Redesigning an antibody Fv against the HigA antidote protein

The target is a HigA family addiction module antidote protein from Pseudomonadota.

Target sequence: MTAAAHHPGGVLAQRLEAVGVSPTELARQLGVPANRVTQIINGKRGVTGDSALRFAHWFGDAPEFWMNLQSRYDLELAEAESGRAIRSLPTGPAVRGHKPNRHVKST

Starting Fv, with heavy (HC) and light (LC) chains each numbered sequentially: VH: QVQLVQSGAEVKKPGASVKVSCKAFGYTFTNYVIHWVRQAPGQGLEWVGWIRFKNGKTRYAQKFQGRVTMTRDTSISTAYMELSRLRSDDTAVYYCARLDLEKDPALDSWGQGTMVTVSS VL: DIQMTQSPSSVSASVGDRVTIACQASQYTGFSLNWYQQRPGKAPQLLIYKASKLQSGVPSRFSGSGSGTDFTLTINSLQPEDFATYYCQQLRNGQVTFGGGTKLEIK

Computed backbone of the complex, before any changes:
């Protein structure tokens, strides 16, 4: 499994296949350079907030959909690269005061 | 869960048109694609086309170009397929099915089917 | 045009048997292949998506495998309710193609 297999660009490519729109045509409709879209699809470029808003608008998503995909990818990549080393580091002192309280004014 | 409920069976003469409806229940959204798939008696599944619910954009199988029109009404969560200049070999069960653009692309919910019979 | 060739066209098997159904695409498709089950008189239901992922509620005796052009559906330990016709399906460039179907008859 390569990093590109979990990249948000994979989701973008699958959606474009589903609706029969080329990456170049999407770029034209979004008002961005074609390589911005193709680099995201190829896993060479991350999804920024600007790209996320444009994709969400075009597809009718919640704006957070694309940012959540990117965040998951970033954590997966970091875990694969550094996870073992990071887990051997010390943890900080306990943080006092703020725990979720399931009976306090939640909706 | 989304339920797709289709209009009732139709009996038509050759040369007529038929319009089948497909109403989505249980979730109000516009971010999916409604596919139409037909099945002649004793035969396999044949794709007719799709409509994007959000923007009304369509794609039709080449076989149906010029005879099929797909529309939708977002205010009542309903998609329509109209097939014109009917022939006896258009006799089939017509299914609508949903592709949710927020998930992996698959037809994950199907209507119950609408039998369209074309006979003199 | 993508052609989908499904084999066998029909199969008879006993309860408890293992059955494998093949689907071959005329062009490379990666993992973009879905399987549907259609019981007599009923609408099709999604069984497997993205070649190998089980749809929610599908028993674990079903599995899918393959990539590129060659895919299989396997049913381990057949049950009486598995009597049905099975279809593979491809989506590419906004177009859908179904295989010809495999009718599974339980002895």
């Amino acid at each position: 499994m390569t990093a590109a297999a979990h990249h948000p660009g994979g989701v973008l490519a699958q959606r474009l296949e589903a609706v029969g729109v080329s990456p170049t045509e999407l770029a034209r409709q979004l008002g961005v350079p074609a390589n911005r879209v193709t680099q995201i699809i190829n896993g060479k470029r991350g999804v920024t907030g600007d790209s996320a808003l444009r994709f969400a608008h075009w597809f009718g998503d919640a704006p957070e959909f694309w940012m959540n995909l990117q965040s998951r990818y970033d954590l997966e990549l970091a875990e694969a690269e550094s996870g073992r080393a990071i887990r051997s580091l010390p943890t900080g002192p306990a943080v006092r005061g703020h725990k979720p309280n399931r009976h306090v004014k939640s909706t | 869960q989304v339920q797709l409920v289709q209009s009732g069976a139709e009996v038509k003469k050759p040369g007529a048109s038929v319009k089948v409806s497909c109403k989505a229940f249980g979730y109000t959204f516009t971010n999916y694609v409604i596919h139409w798939v037909r099945q002649a008696p004793g035969q396999g599944l044949e794709w007719v086309g799709w409509i994007r619910f959000k923007n009304g954009k369509t794609r039709y199988a080449q076989k149906f170009q010029g005879r099929v029109t797909m529309t939708r009404d977002t205010s009542i969560s309903t998609a329509y397929m109209e097939l014109s200049r009917l022939r006896s070999d258009d006799t089939a069960v017509y299914y609508c099915a949903r592709l949710d653009l927020e998930k992996d692309p698959a037809l994950d919910s199907w209507g119950q089917g609408t039998m369209v019979t074309v006979s003199s | 045009d993508i052609q989908m060739t499904q084999s066998p066209s029909s199969v008879s098997a006993s309860v408890g048997d293992r059955v494998t159904i093949a689907c071959q695409a005329s062009q490379y498709t990666g993992f973009s292949l879905n399987w549907y089950q259609q019981r007599p008189g009923k609408a099709p239901q999604l069984l497997i998506y993205k070649a190998s992922k089980l749809q929610s509620g599908v028993p674990s005796r079903f599995s899918g495998s393959g990539s590129g052009t060659d895919f299989t559906l396997t049913i381990n330990s057949l049950q009486p309710e598995d009597f049905a016709t099975y279809y593979c399906q491809q989506l590419r460039n906004g177009q859908v193609t179904f295989g010809g179907g495999t009718k599974l008859e339980i002895k």

All structures and effects on binding described here are a prediction model's estimates, and none has been measured.

The first mutant, HC R52L with LC G94L, is predicted to bind worse than the starting Fv, which remains the working design. Originally, HC R52 grazes target V19, W58 and F59, while LC G94 forms a backbone-to-backbone hydrogen bond with target E17. The mutant cannot be placed reliably on the target, so its new contacts are unknown.

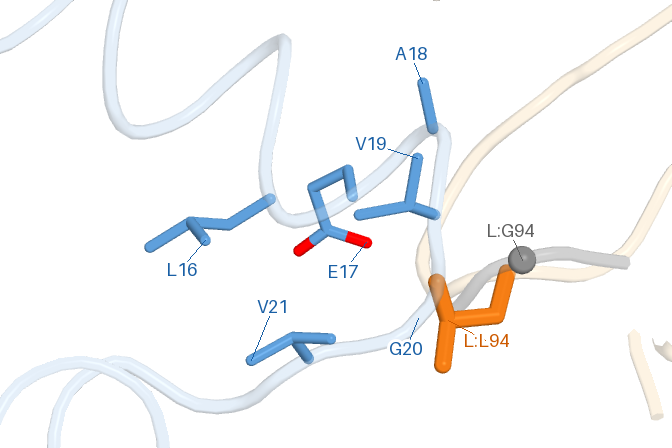
LC G94L overlaid on the starting pose near target L16 to V21, with the old side chain gray, the new one orange and the target blue. These views use one predicted model apiece and draw its polar contacts as dashes; a bond that most other predictions lack is treated as absent in the text.

HC N31W is predicted to impair binding severely and is dropped. The asparagine lightly touches target R15, F59, G60 and D61. The tryptophan mutant has no dependable pose, but a plausible inference is that this spot cannot accommodate a large ring.

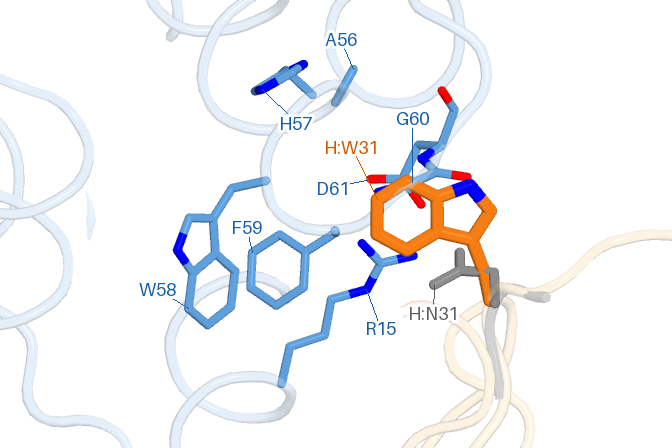
HC N31W overlaid on the starting pose, beside target R15 and A56 to D61.

LC G94L alone is predicted to bind far worse, so glycine stays. No convincing complex forms to show what becomes of its bond to target E17. Glycine fits tight spaces and adopts backbone angles that other residues resist, and either property may matter here. The milder loss when HC R52L accompanies this replacement is unexplained.

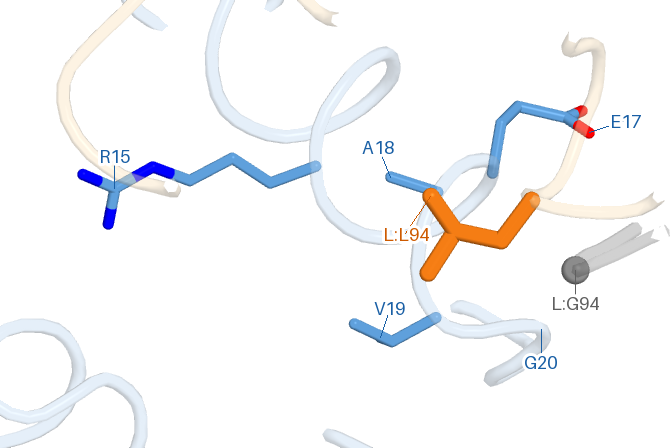
LC G94L overlaid on the starting pose, near target R15 and E17 to G20.

The replacement HC K54N is predicted to improve binding. Lysine rests against target G60, whereas asparagine hydrogen-bonds to the backbone of target F59. A short amide probably suits this exposed backbone because it can make a directed bond with little flexibility to lose. This mutant becomes the working design.

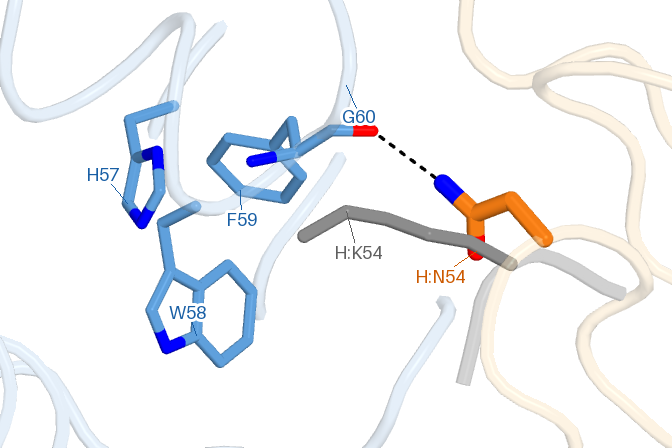
HC K54N beside target H57, W58, F59 and G60.

Combining HC R59Y and P105Y with LC L91H and R92K is predicted to impair binding greatly. In the working design, HC R59 bonds to the backbone of target G20, HC P105 lies against target Q14, LC L91 meets target A18, and LC R92 brushes target E17. Without a trustworthy new pose, the loss cannot be traced to any one replacement. None is kept.

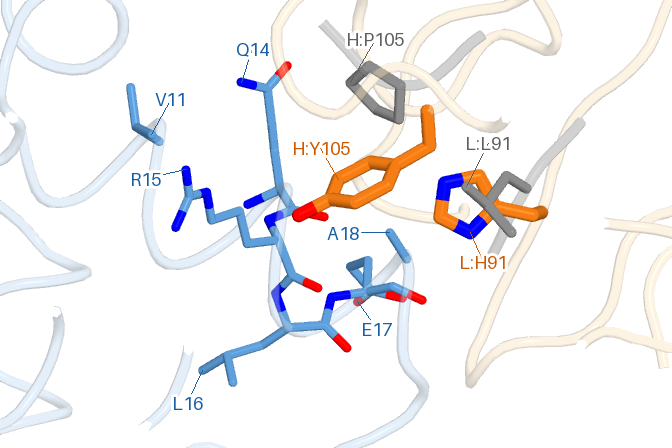
HC P105Y and LC L91H overlaid on the earlier pose, with target V11 and Q14 to A18.

With HC P105F alone, the Fv is predicted to bind far worse, and the working design is unchanged. Proline contacts target Q14, while the phenylalanine mutant finds no reliable placement. Proline also restricts the backbone, so in this sequence context it may help shape the third HC binding loop.

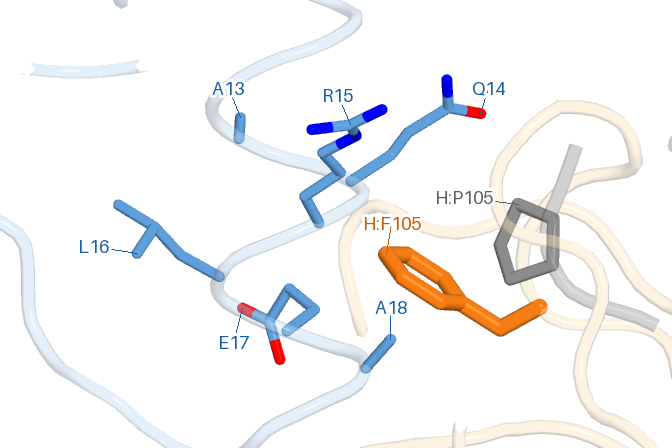
HC P105F overlaid on the earlier pose, beside target A13 to A18.

A mutant carrying HC N31Y, W50Y, R52G and E102I is predicted to bind far worse and is set aside. Beforehand, HC N31 hydrogen-bonds to target D61, HC W50 and R52 both press on target V19, and HC R52 also bonds to the backbone of target F59. HC E102 sits near target D61, another negative charge. The new pose is uncertain, but disturbing those contacts may outweigh any relief from repulsion.

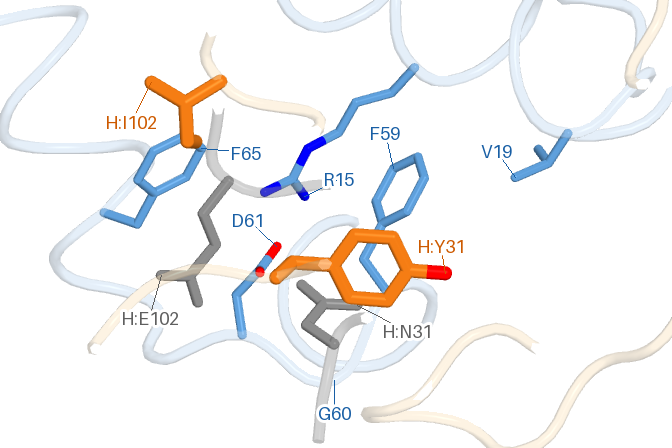
HC N31Y and E102I with target R15, V19, F59 to D61 and F65.

Together, HC P105A and LC G94T are predicted to impair binding sharply, and neither is retained. They alter the proline against target Q14 and the glycine bonded to target E17, leaving no credible pose. The result fits a need for glycine at LC 94, although the alanine may contribute.

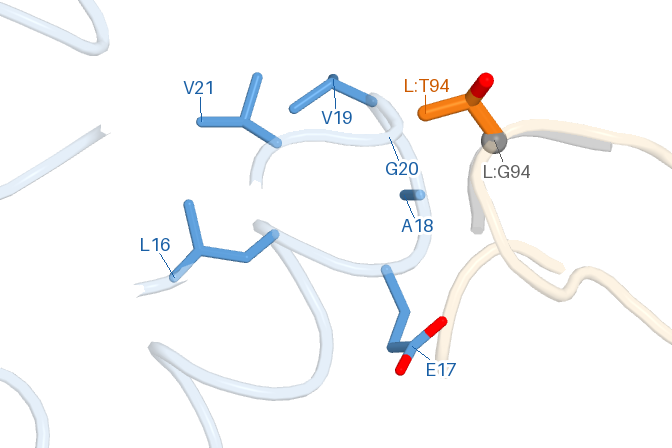
LC G94T overlaid on the earlier pose, near target L16 to V21.

HC V33L with HC E102S leaves predicted binding about the same. Leucine settles against target V19, which valine only skims. Serine removes the charge near target D61 and makes slight contact with target R15 and F65. Elsewhere, HC R52 loses its packing with target V19, and LC K50 loses its hydrogen bond to target Q14. Gains and losses may cancel, and the working design stays as it is.

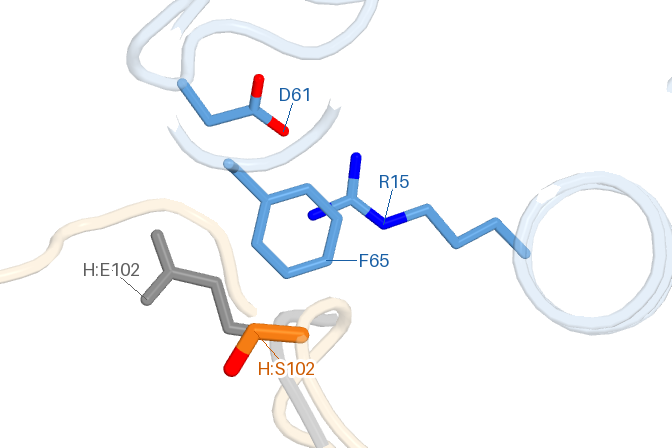
HC E102S beside target R15, D61 and F65.

The combination of HC T30N, R52L and P105F with LC N93K is predicted to bind better and becomes the working design. HC F105 extends the proline's contact with target Q14 to target R15. LC K93 keeps the earlier bond to target E17 and adds one between their backbones. HC L52 gives up the arginine's packing and hydrogen bond, merely brushing target F59, while HC 30 has no consistent contact before or after.

Nearby, HC N54 shifts its backbone bond from target F59 to G60, HC N55 gains a bond to the backbone of target W58, and HC L101 loses its packing with target V19. No single replacement can take the credit. Since HC P105F alone is strongly unfavorable, its effect appears to depend on the accompanying changes.

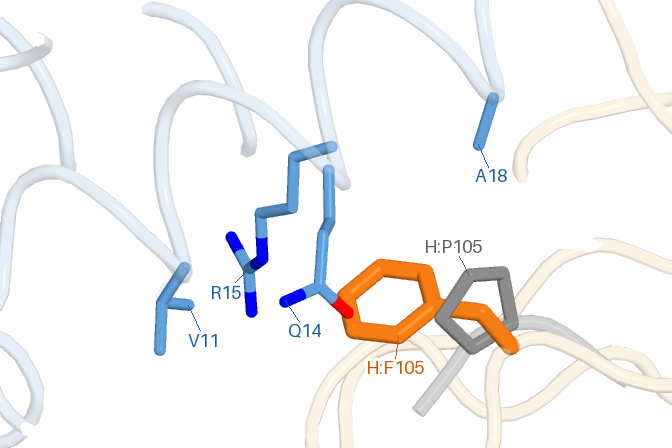
HC P105F with target V11, Q14, R15 and A18.

Pairing HC F105H with LC T29Y is predicted to impair binding greatly, so both are discarded. Histidine bonds to the backbone of target Q14 and lies against target Q14, E17 and A18, but lacks the phenylalanine's packing with target R15. LC 29 hardly reaches target E17 in either form. Backbone bonds from HC L101 to target R15 and from LC K93 to the backbone of target E17 disappear, which may cost more than the histidine gains.

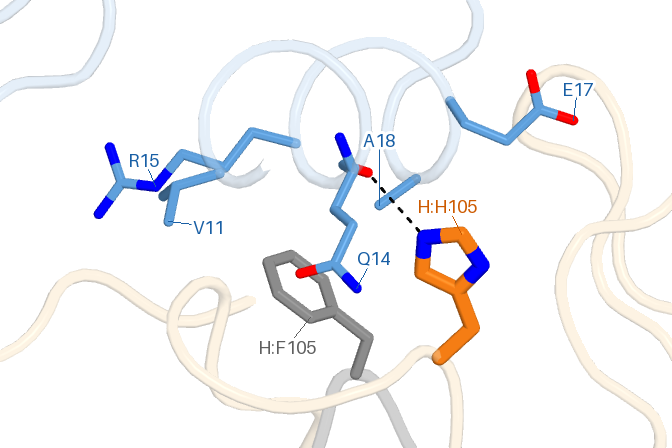
HC F105H with target V11, Q14, R15, E17 and A18.

The LC L91I mutant is predicted to bind worse, and leucine stays. Both side chains rest on target A18, so the contacts do not explain the difference. Isoleucine branches closer to the backbone and may fit less comfortably.

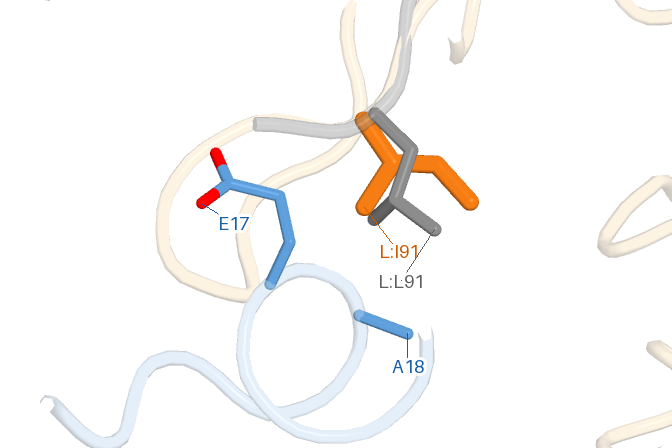
LC L91I beside target E17 and A18.

Introducing HC K57M and K103G is predicted to improve binding, and both enter the working design. At HC 57, lysine contacts target W58, while methionine spreads across target V19, V21 and W58. A flexible, uncharged side chain plausibly suits this hydrophobic patch. HC 103 has no lasting contact either way, but glycine could act through loop shape, so the credit cannot be divided.

The surrounding contacts also shift. HC F29 now lies against target D61 and A62, and HC N30 forms a backbone-to-backbone bond with target G60. HC N31, N54 and N55 lose bonds to the backbones of target F59, G60 and W58, respectively.

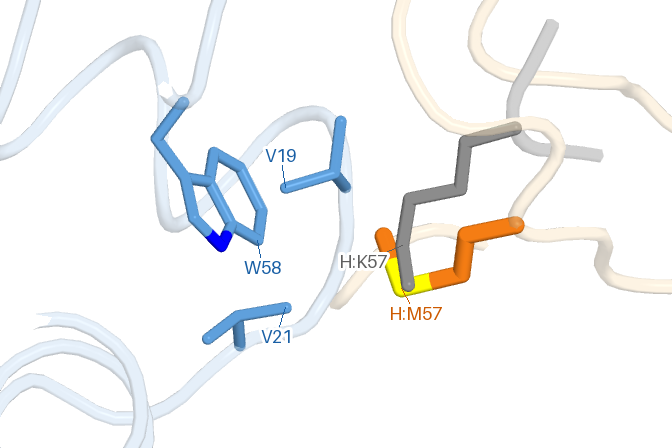
HC K57M with target V19, V21 and W58.

HC F29M together with LC G94L is predicted to bind far worse and is not adopted. The replaced residues provide packing with target D61 and A62 and a backbone bond to target E17, respectively. The mutant's pose is unresolved. Given its earlier effect alone, LC G94L is a likely cause, leaving the methionine's effect unknown.

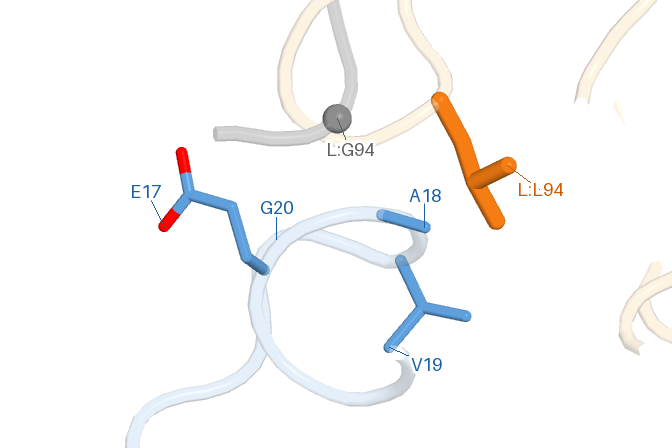
LC G94L overlaid on the earlier pose, near target E17 to G20.

The set HC F29K, N54Q, M57S and E102N is predicted to impair binding and is left out. HC K29 only grazes target G60 and A62, losing the phenylalanine's packing, and HC S57 no longer holds the hydrophobic patch. HC Q54 keeps the asparagine's packing and its bond to the backbone of target H57, but not the bond to target W58. HC N30 also loses its bond to target G60. HC N102 trades repulsion near target D61 for a hydrogen bond to target R15, apparently too little compensation.

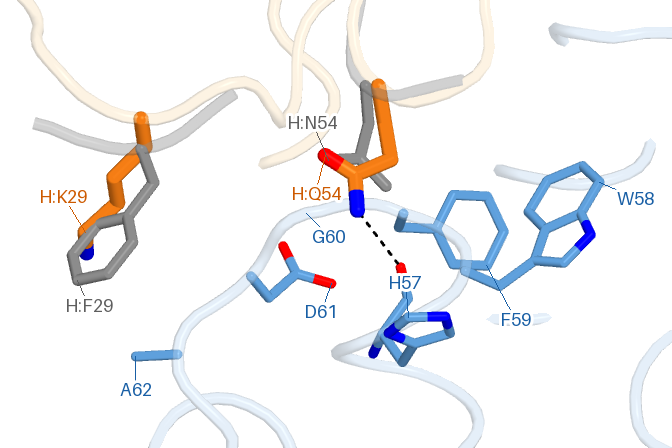
HC N54Q and F29K beside target H57 to A62.

The best design overall carries HC T30N, R52L, K54N, K57M, K103G and P105F, plus LC N93K. It is predicted to bind far better than the starting Fv, with a confidently modelled interface.

Final sequence: VH: QVQLVQSGAEVKKPGASVKVSCKAFGYTFNNYVIHWVRQAPGQGLEWVGWILFNNGMTRYAQKFQGRVTMTRDTSISTAYMELSRLRSDDTAVYYCARLDLEGDFALDSWGQGTMVTVSS VL: DIQMTQSPSSVSASVGDRVTIACQASQYTGFSLNWYQQRPGKAPQLLIYKASKLQSGVPSRFSGSGSGTDFTLTINSLQPEDFATYYCQQLRKGQVTFGGGTKLEIK

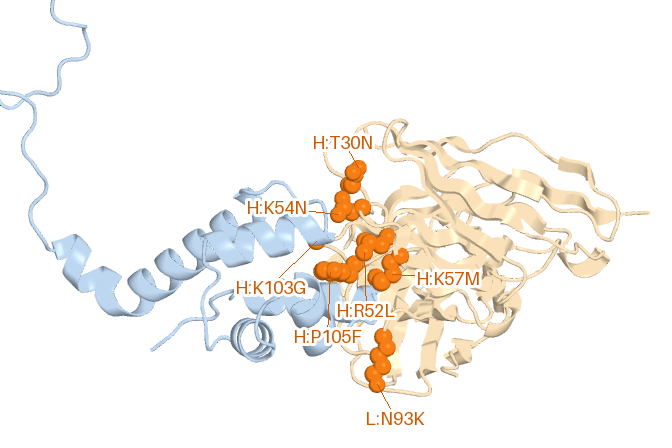
The whole final complex, with the target pale blue, the Fv pale orange and side chains that differ from the start as orange spheres.

Along the target helix from Q14 to A18, the predictions favor nonpolar packing supported by hydrogen bonds. HC F105 covers target Q14, R15 and A18, LC F31 meets target Q14 and E17, and leucine is preferred to isoleucine at LC 91. LC K50 bonds to target Q14, the HC L101 backbone to target R15, and the LC K93 and G94 backbones to target E17.

For target V19, V21 and W58, they favor hydrophobic partners, supplied by HC W50, L52 and M57. Along target H57 to A62, they favor short amides: HC N54 for the exposed backbone and HC N31 for target D61, supported by the HC F29 ring and the HC N30 backbone.

The predictions argue against replacing LC G94, placing large aromatics at HC 31, or giving up the packing at HC 29 and 57 together. No mutant that removes the HC E102 charge comes out ahead, though that change is never isolated. Phenylalanine at HC 105 is favored only in combination, so it is best carried along with the replacements that accompany it.